Designing a nanobody against ribosomal protein L29

A surface that mixes oily and charged side chains poses an awkward chemical problem. Covering hydrocarbon is generally favorable, but each polar group buried along with it gives up water and needs a new partner. The site considered here, on the 50S ribosomal protein L29 from Fusobacterium, is such a mixture: a mostly helical surface where isoleucine, leucine and methionine lie among glutamine, asparagine, lysine and arginine.

The target sequence is: MTKLESTKKAICGQLGIKNREMVEEKLNSLAIDMLKRKNFLKKMNMTGKKNIEELSEKYTEITGRIIQKIKEINGIL

The starting binder, a nanobody of 115 residues, is: QLQLVESGGGLVQAGGSMRLSCAASRNIDNYMVGWHRQAPGKQRELVAKILDGVANYADSVKGRFTISRDNTKNTVYLQMNSLKVEDTAVYYCAALDVAPFVRYWGQGTQVTVSS

Backbone model:
Amino acid sequence: MTKLESTKKAICGQLGIKNREMVEEKLNSLAIDMLKRKNFLKKMNMTGKKNIEELSEKYTEITGRIIQKIKEINGIL
Amino acid sequence: QLQLVESGGGLVQAGGSMRLSCAASRNIDNYMVGWHRQAPGKQRELVAKILDGVANYADSVKGRFTISRDNTKNTVYLQMNSLKVEDTAVYYCAALDVAPFVRYWGQGTQVTVSS
């Protein structure tokens, strides 16, 4: 199972999505953002202070996108 | 870190009504909040959930139960009407932080419906 597919499966479980077909494209887009955010967090833990402000801004921006996409998916169900 | 406290449970006659409350210790605007229930010997099941004003219900309670939210009080309610004996369970409030996915539970409140 790919990281993308396992992430989508986890999202469906957490949000109680039974008809995955209705939201597949939005679910794909959400999972990609969640993987990107996980990568930013990993980089922030490894990186020196020089990059930390830029990574923190990107983390905050993508967190906002994630929340909005979850609200959009929940509104369709 | 996030604390949830349920209240409003008790004993009620079949056909009656009851309202449960779930008070959160801090702002939960970006949480998916739900009510779950567990009857003796059964698995815990989702009853109702709400996020961003959109509510969803289990088939067994549609038309009888209503979930609602008062963001000014960080409180979520479950209005239960036309109660049946099979609604007897411990009712748990749950809040899911949707970014990241972290779920918090209350201690539960007993609802007993007598015939």

Residues are numbered sequentially along each chain, without an antibody numbering scheme, and CDR1, CDR2 and CDR3 are the nanobody's three binding loops. All structures and binding changes here are computed predictions, not measurements. Each mutant is made from the best design so far, called the template, and compared with it. Replacements are always in the binder.

1. Do N30W and L51H tighten or loosen the modelled complex? They loosen it. The pair puts aromatic rings in place of a small amide in CDR1 and a branched hydrocarbon in CDR2. Neither the starting design nor this mutant has a reliable position on the target, so contacts cannot explain the loss. The start remains the template.

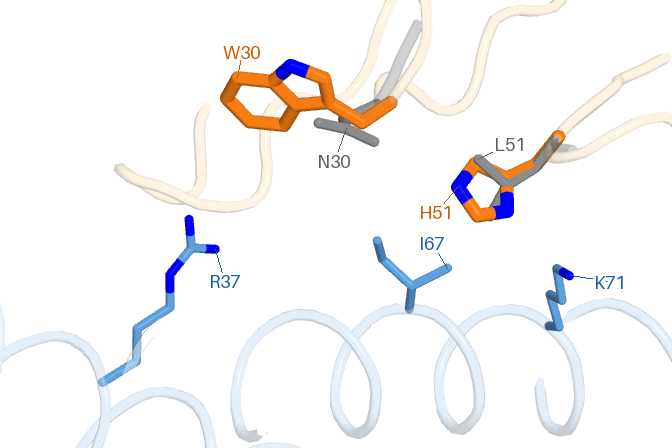
N30W and L51H near target R37, I67 and K71, with the old binder laid onto the new pose, old side chains in gray, new ones in orange and target residues in blue. Dashes in these pictures mark polar contacts in a single prediction; the description keeps to bonds found in a majority of the models.

2. What would you expect from I28L? Essentially no change in predicted binding. This CDR1 replacement moves a branch point while keeping the side chain's size and oiliness. The binder's placement stays uncertain, and the replacement is not kept.

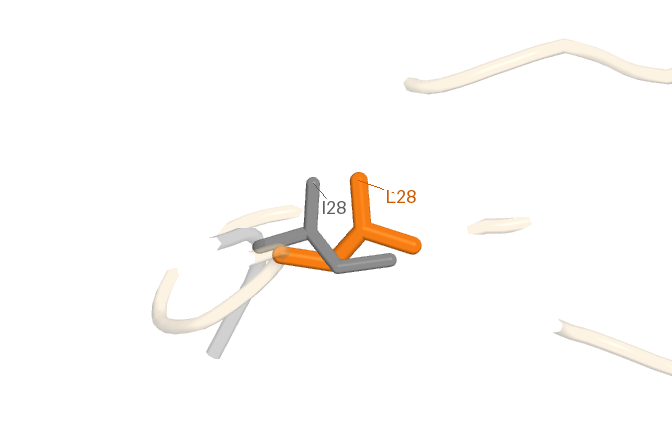
I28L, with no target residue close enough to be drawn.

3. Is the mutant with K49Q, V98Y and R103Y a stronger or weaker binder than the template? Weaker, by prediction. It removes positive charges from CDR2 and CDR3 and adds two bulky rings to CDR3. With no trustworthy picture of the complex, none of the three can be singled out, and all are dropped.

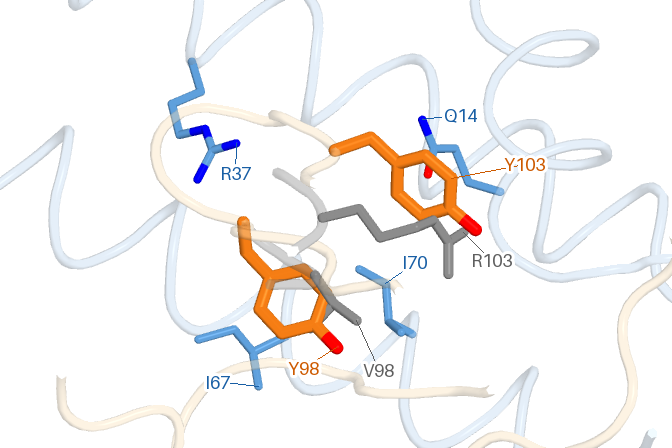
V98Y and R103Y with target Q14, R37, I67 and I70.

4. Suppose you are thinking of ordering M32R: should it bind better or worse than the template? Worse; predicted binding drops. A flexible, nonpolar CDR1 side chain becomes a longer, charged one. The binder still has no settled position from which to read a cause, and the template stands.

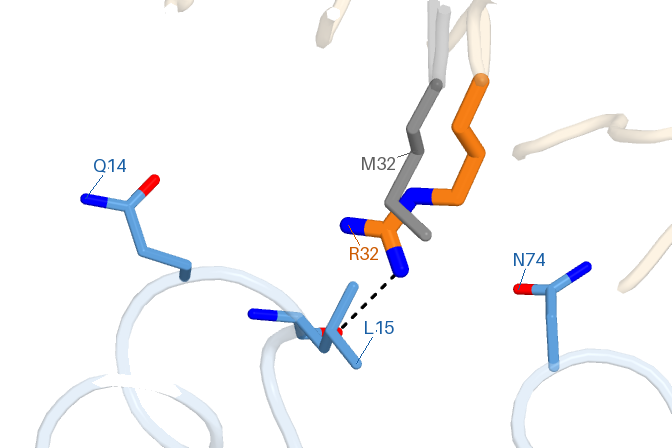
M32R with target Q14, L15 and N74.

5. Do V98L and R103T make the computed complex tighter or looser? Looser. CDR3 gains a little hydrocarbon at one position and trades a long, charged side chain for a short, polar one at the other. The geometry is too uncertain to say why this hurts, and neither is kept.

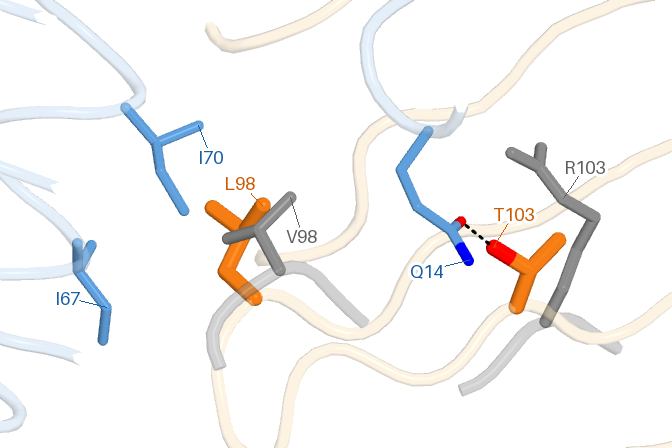
V98L and R103T with target Q14, I67 and I70.

6. What would you anticipate from L51N, L96N and V98I together? A decline in predicted binding. Two leucines, in CDR2 and CDR3, become polar amides, while position 98 grows slightly. Losing oily surface may matter, but there are no dependable contacts to support that guess. The template is unchanged.

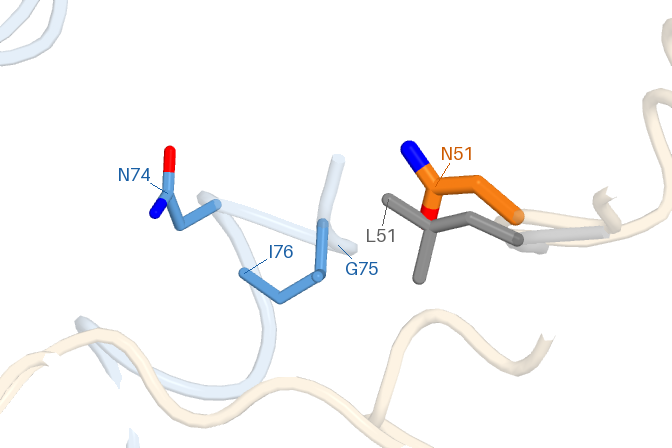
L51N near target N74, G75 and I76, with the old binder laid onto the new pose.

7. Does K49H make a stronger or weaker binder? Neither; it is predicted to be about on par with the template. A flexible, positive CDR2 side chain becomes a compact, mostly neutral ring. The binder remains without a convincing placement, and the lysine stays.

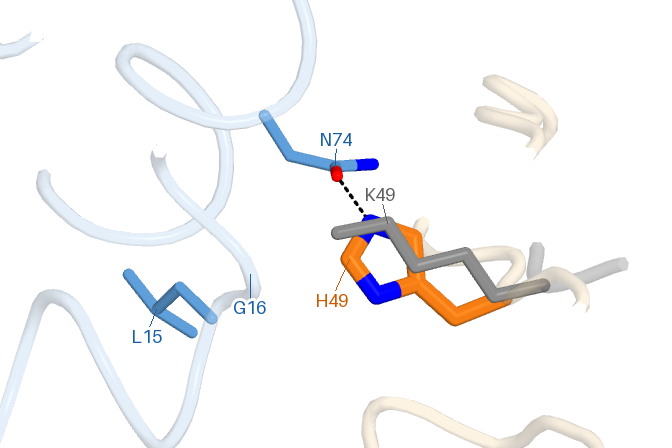
K49H with target L15, G16 and N74.

8. Would a nanobody made with N30G and L51V bind better or worse? Worse, according to the prediction. Both side chains shrink, and glycine also gives the CDR1 backbone more freedom. Again the structure is too doubtful to supply an explanation, and the pair is discarded.

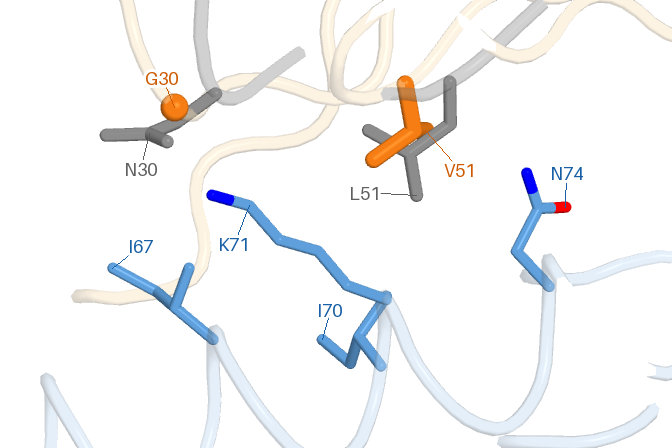
N30G and L51V with target I67, I70, K71 and N74.

9. Do M32R, P100L and F101L tighten or loosen the modelled complex? They tighten it greatly, and this mutant becomes the template. The binder now has a well-defined position. Its R32 lies against target L15 and hydrogen bonds to that residue's backbone and to target N74. In CDR3, L101 nestles among target I11, Q14, M34 and I70, while L100 only grazes target R37 and Y59. M32R alone is harmful in mutant 4, so the gain depends on one or both CDR3 replacements. Perhaps they seat the loop in a way that brings the arginine to its partners.

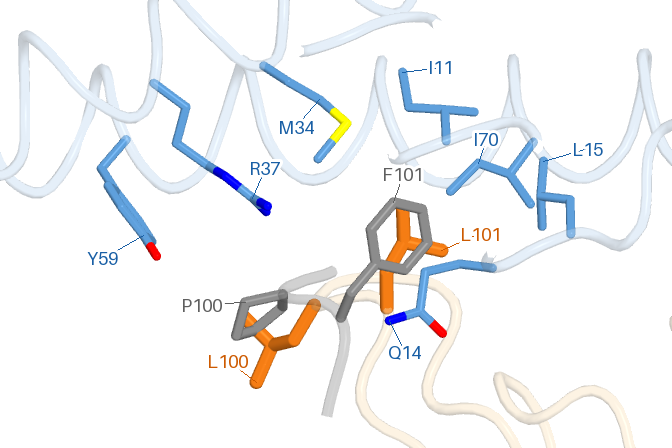
P100L and F101L with target I11, Q14, L15, M34, R37, Y59 and I70.

10. What should happen with L51E, V98T and L101G? Predicted binding falls steeply. In the template, binder L51 rests on target K71 and N74, V98 covers target I67 and I70, and L101 sits in the patch around target M34. The mutant makes the first charged, makes the second polar and strips the third of its side chain, and it loses its defined position. Lost hydrophobic packing is the likely cause. None of the three is kept.

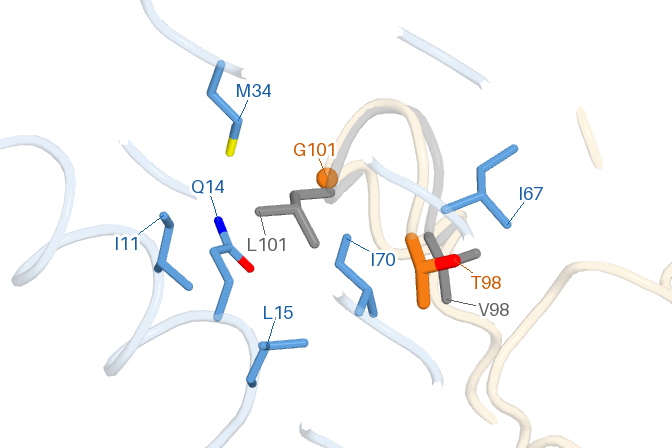
V98T and L101G near target I11, M34, I67 and I70, with the mutant laid onto the earlier design's pose.

11. Is the mutant with I28L and V98L stronger or weaker than the template? It is predicted to be stronger, and both replacements carry forward. Binder L98 keeps the valine's contacts with target I67 and I70 and also reaches K71. Elsewhere, binder N30 gains packing against target I67, while binder K49 loses a hydrogen bond to target N74. Position 28 makes no consistent contact before or after, so the longer reach at 98 is the more plausible explanation, although it is not tested alone.

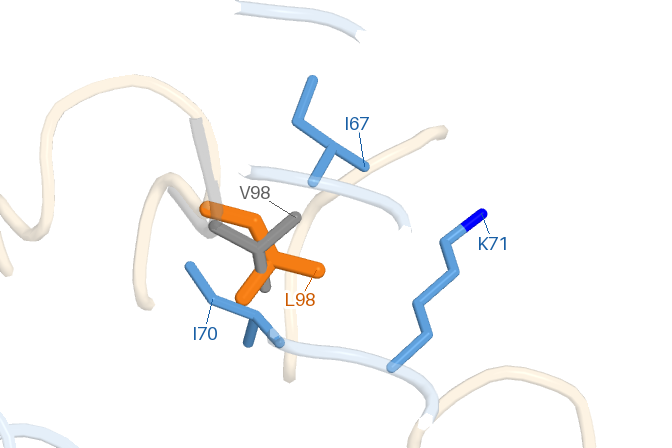
V98L with target I67, I70 and K71.

12. Before ordering N30V, K49I and L98M, would you expect better or worse binding? The prediction is much worse, so the template stays. Valine at 30 gives up the asparagine's packing on target I67 and its hydrogen bond to target K71. Position 49 remains marginal, and M98 touches the same residues as the leucine did. Binder D52 and L101 lose packing on target K71 and I70 respectively, though binder R103 gains some on target Q14. The loss at 30 is suggestive, but the blame may be shared.

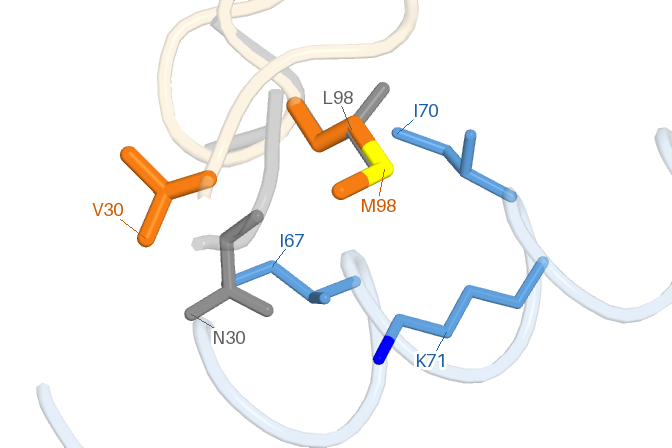
N30V and L98M with target I67, I70 and K71.

13. Do R32L, L101F and V102I tighten or loosen the computed complex? They loosen it sharply and are dropped. Leucine cannot make the arginine's hydrogen bonds and only brushes target L15 and N74. Binder F101 keeps the contacts of L101 and adds target L15, while position 102 has no lasting contact either way. Binder K49, L96 and R103 pick up contacts around target Q14 and L15, but binder L98 loses target K71 and A99 loses target I67, which suggests that the binder shifts.

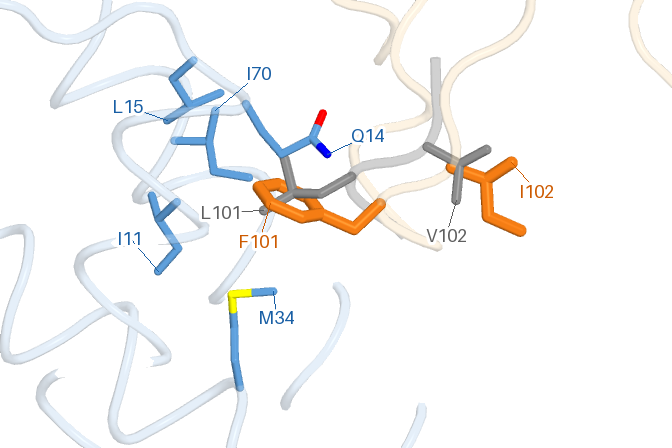
L101F and V102I with target I11, Q14, L15, M34 and I70.

14. What outcome would you anticipate for R32Q, D52E and V54Y? A large decline in predicted binding. Glutamine can donate hydrogen bonds, but it is shorter than arginine and hardly reaches target L15 and N74. In CDR2, E52 preserves the aspartate's packing and salt bridge with target K71, and Y54 just skims target N74. Binder K49 and the L51 backbone gain hydrogen bonds to the arginine's former partners, yet binder L101 loses its packing on target Q14 and I70. Losing R32 is a reasonable suspect, though unproven. The template holds.

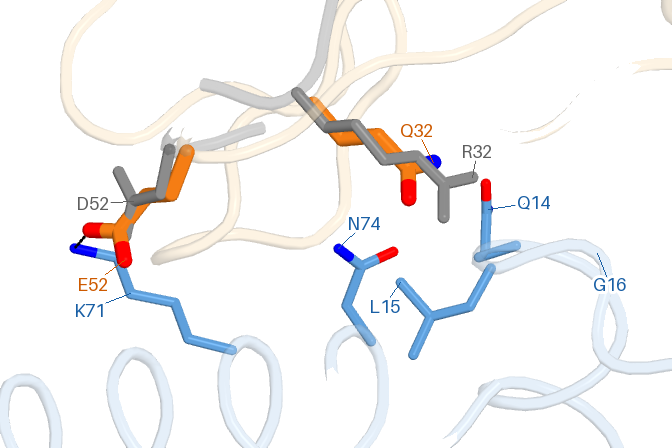
R32Q and D52E with target Q14, L15, G16, K71 and N74.

15. Do L51H and V54S give a stronger or weaker binder? A far weaker one in the prediction, and neither is kept. Binder L51 lies against target K71 and N74 in the template, whereas V54 has no regular contact. The mutant can no longer be placed reliably. Leucine may suit the hydrocarbon stem of the target lysine better than a polar ring does, though serine could also disturb CDR2.

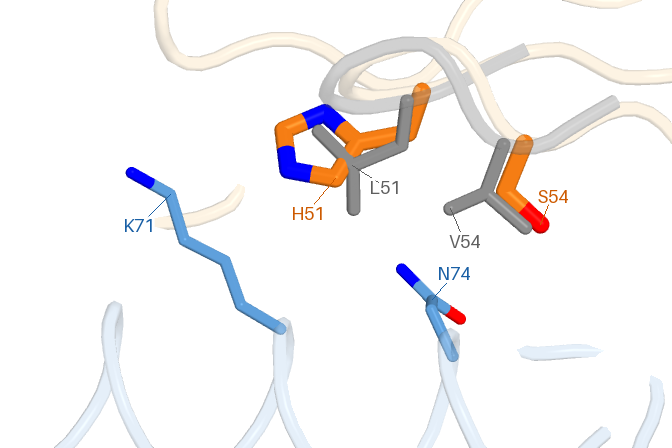
L51H and V54S with target K71 and N74.

16. If you ordered just R32L and L101F, would binding be better or worse than the template's? Much worse, as computed, and the pair is set aside. The hydrogen bonds from position 32 disappear, while F101 touches the same target residues as L101. As in mutant 13, binder K49 and R103 gain hydrogen bonds while L98 and A99 lose packing. V102I is therefore not needed for such a loss, but the effects at 32 and 101 remain entangled.

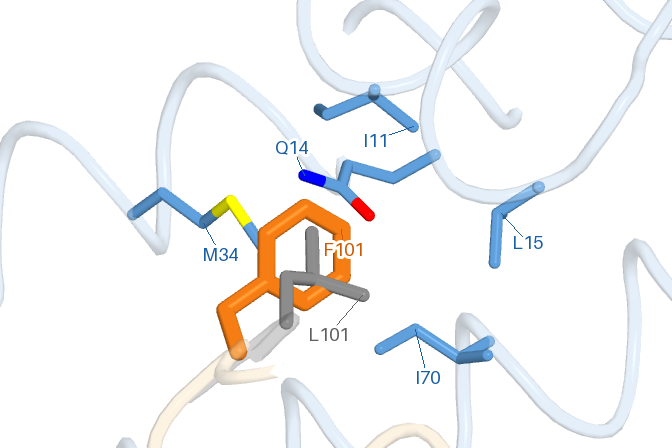
L101F with target I11, Q14, L15, M34 and I70.

17. Is the modelled complex tighter or looser with D52N and L98G? Far looser, with no dependable binding position left. Asparagine lacks the charge that lets binder D52 form a salt bridge with target K71. Glycine removes the side chain that covers target I67, I70 and K71. Either loss could matter, since both affect the same stretch of helix, and the template is retained.

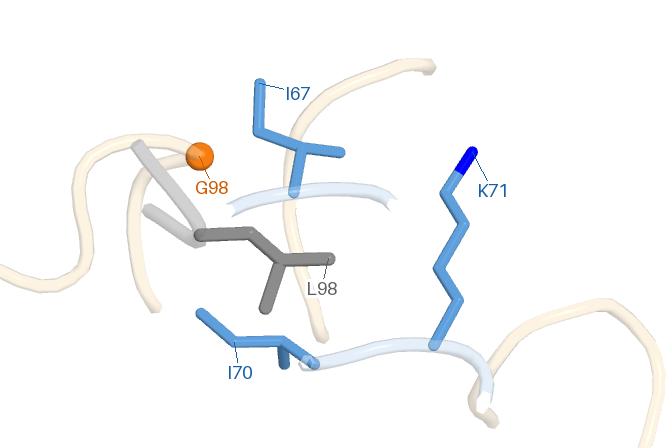
L98G near target I67, I70 and K71, with the mutant laid onto the earlier design's pose.

18. What would you expect from K49H on the present template? An improvement in predicted binding, and it is kept. The lysine only brushes target L15, N74 and L77, and the histidine only N74, so direct contacts explain little. Elsewhere, the backbone of binder L101 gains a hydrogen bond to target Q14. A shorter, mostly neutral residue may let the binder settle more comfortably. That would also fit the lack of effect in mutant 7, where there is no defined interface to adjust.

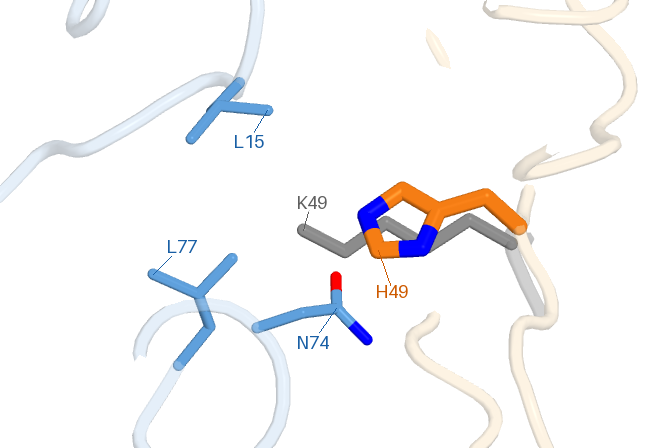
K49H with target L15, N74 and L77.

The best design overall is mutant 18, which carries I28L, M32R, K49H, V98L, P100L and F101L. It is predicted to bind far better than the start, and its interface is modelled with confidence.

Its sequence is: QLQLVESGGGLVQAGGSMRLSCAASRNLDNYRVGWHRQAPGKQRELVAHILDGVANYADSVKGRFTISRDNTKNTVYLQMNSLKVEDTAVYYCAALDLALLVRYWGQGTQVTVSS

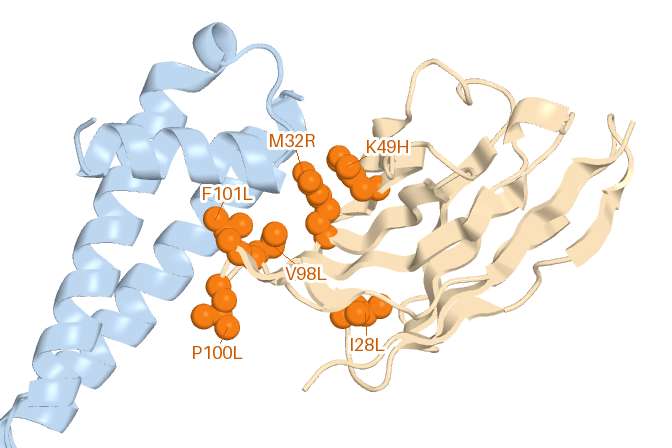
The whole final complex, with the target in pale blue, the binder in pale orange and side chains that differ from the start as orange spheres.

So what does this target want? The predictions favor aliphatic side chains from CDR3 over its oily surface: binder L98 on target I67, I70 and K71, A99 on target I67, and L101 on target M34 and I70. The same loop serves nearby polar groups. The backbones of A99 and L101 hydrogen bond to target R37 and Q14 respectively, and binder R103 bonds to the backbone of Q14.

Around that core, the predictions favor a long hydrogen bond donor at binder position 32, where arginine reaches both the target's L15 backbone and N74. Target K71 is met by three binder residues: a hydrogen-bonding amide at 30, a leucine at 51 and an acid at 52. At the edge, histidine is preferred to lysine at binder position 49.

The predictions disfavor mutants that shorten R32, replace N30 or L51, neutralize D52, or put glycine at 98 or 101, although each of these warnings comes from replacements made in combination. Background matters too: M32R, V98L and K49H all appear in mutants that fail to improve on the start, and all belong to the design with the best predicted binding.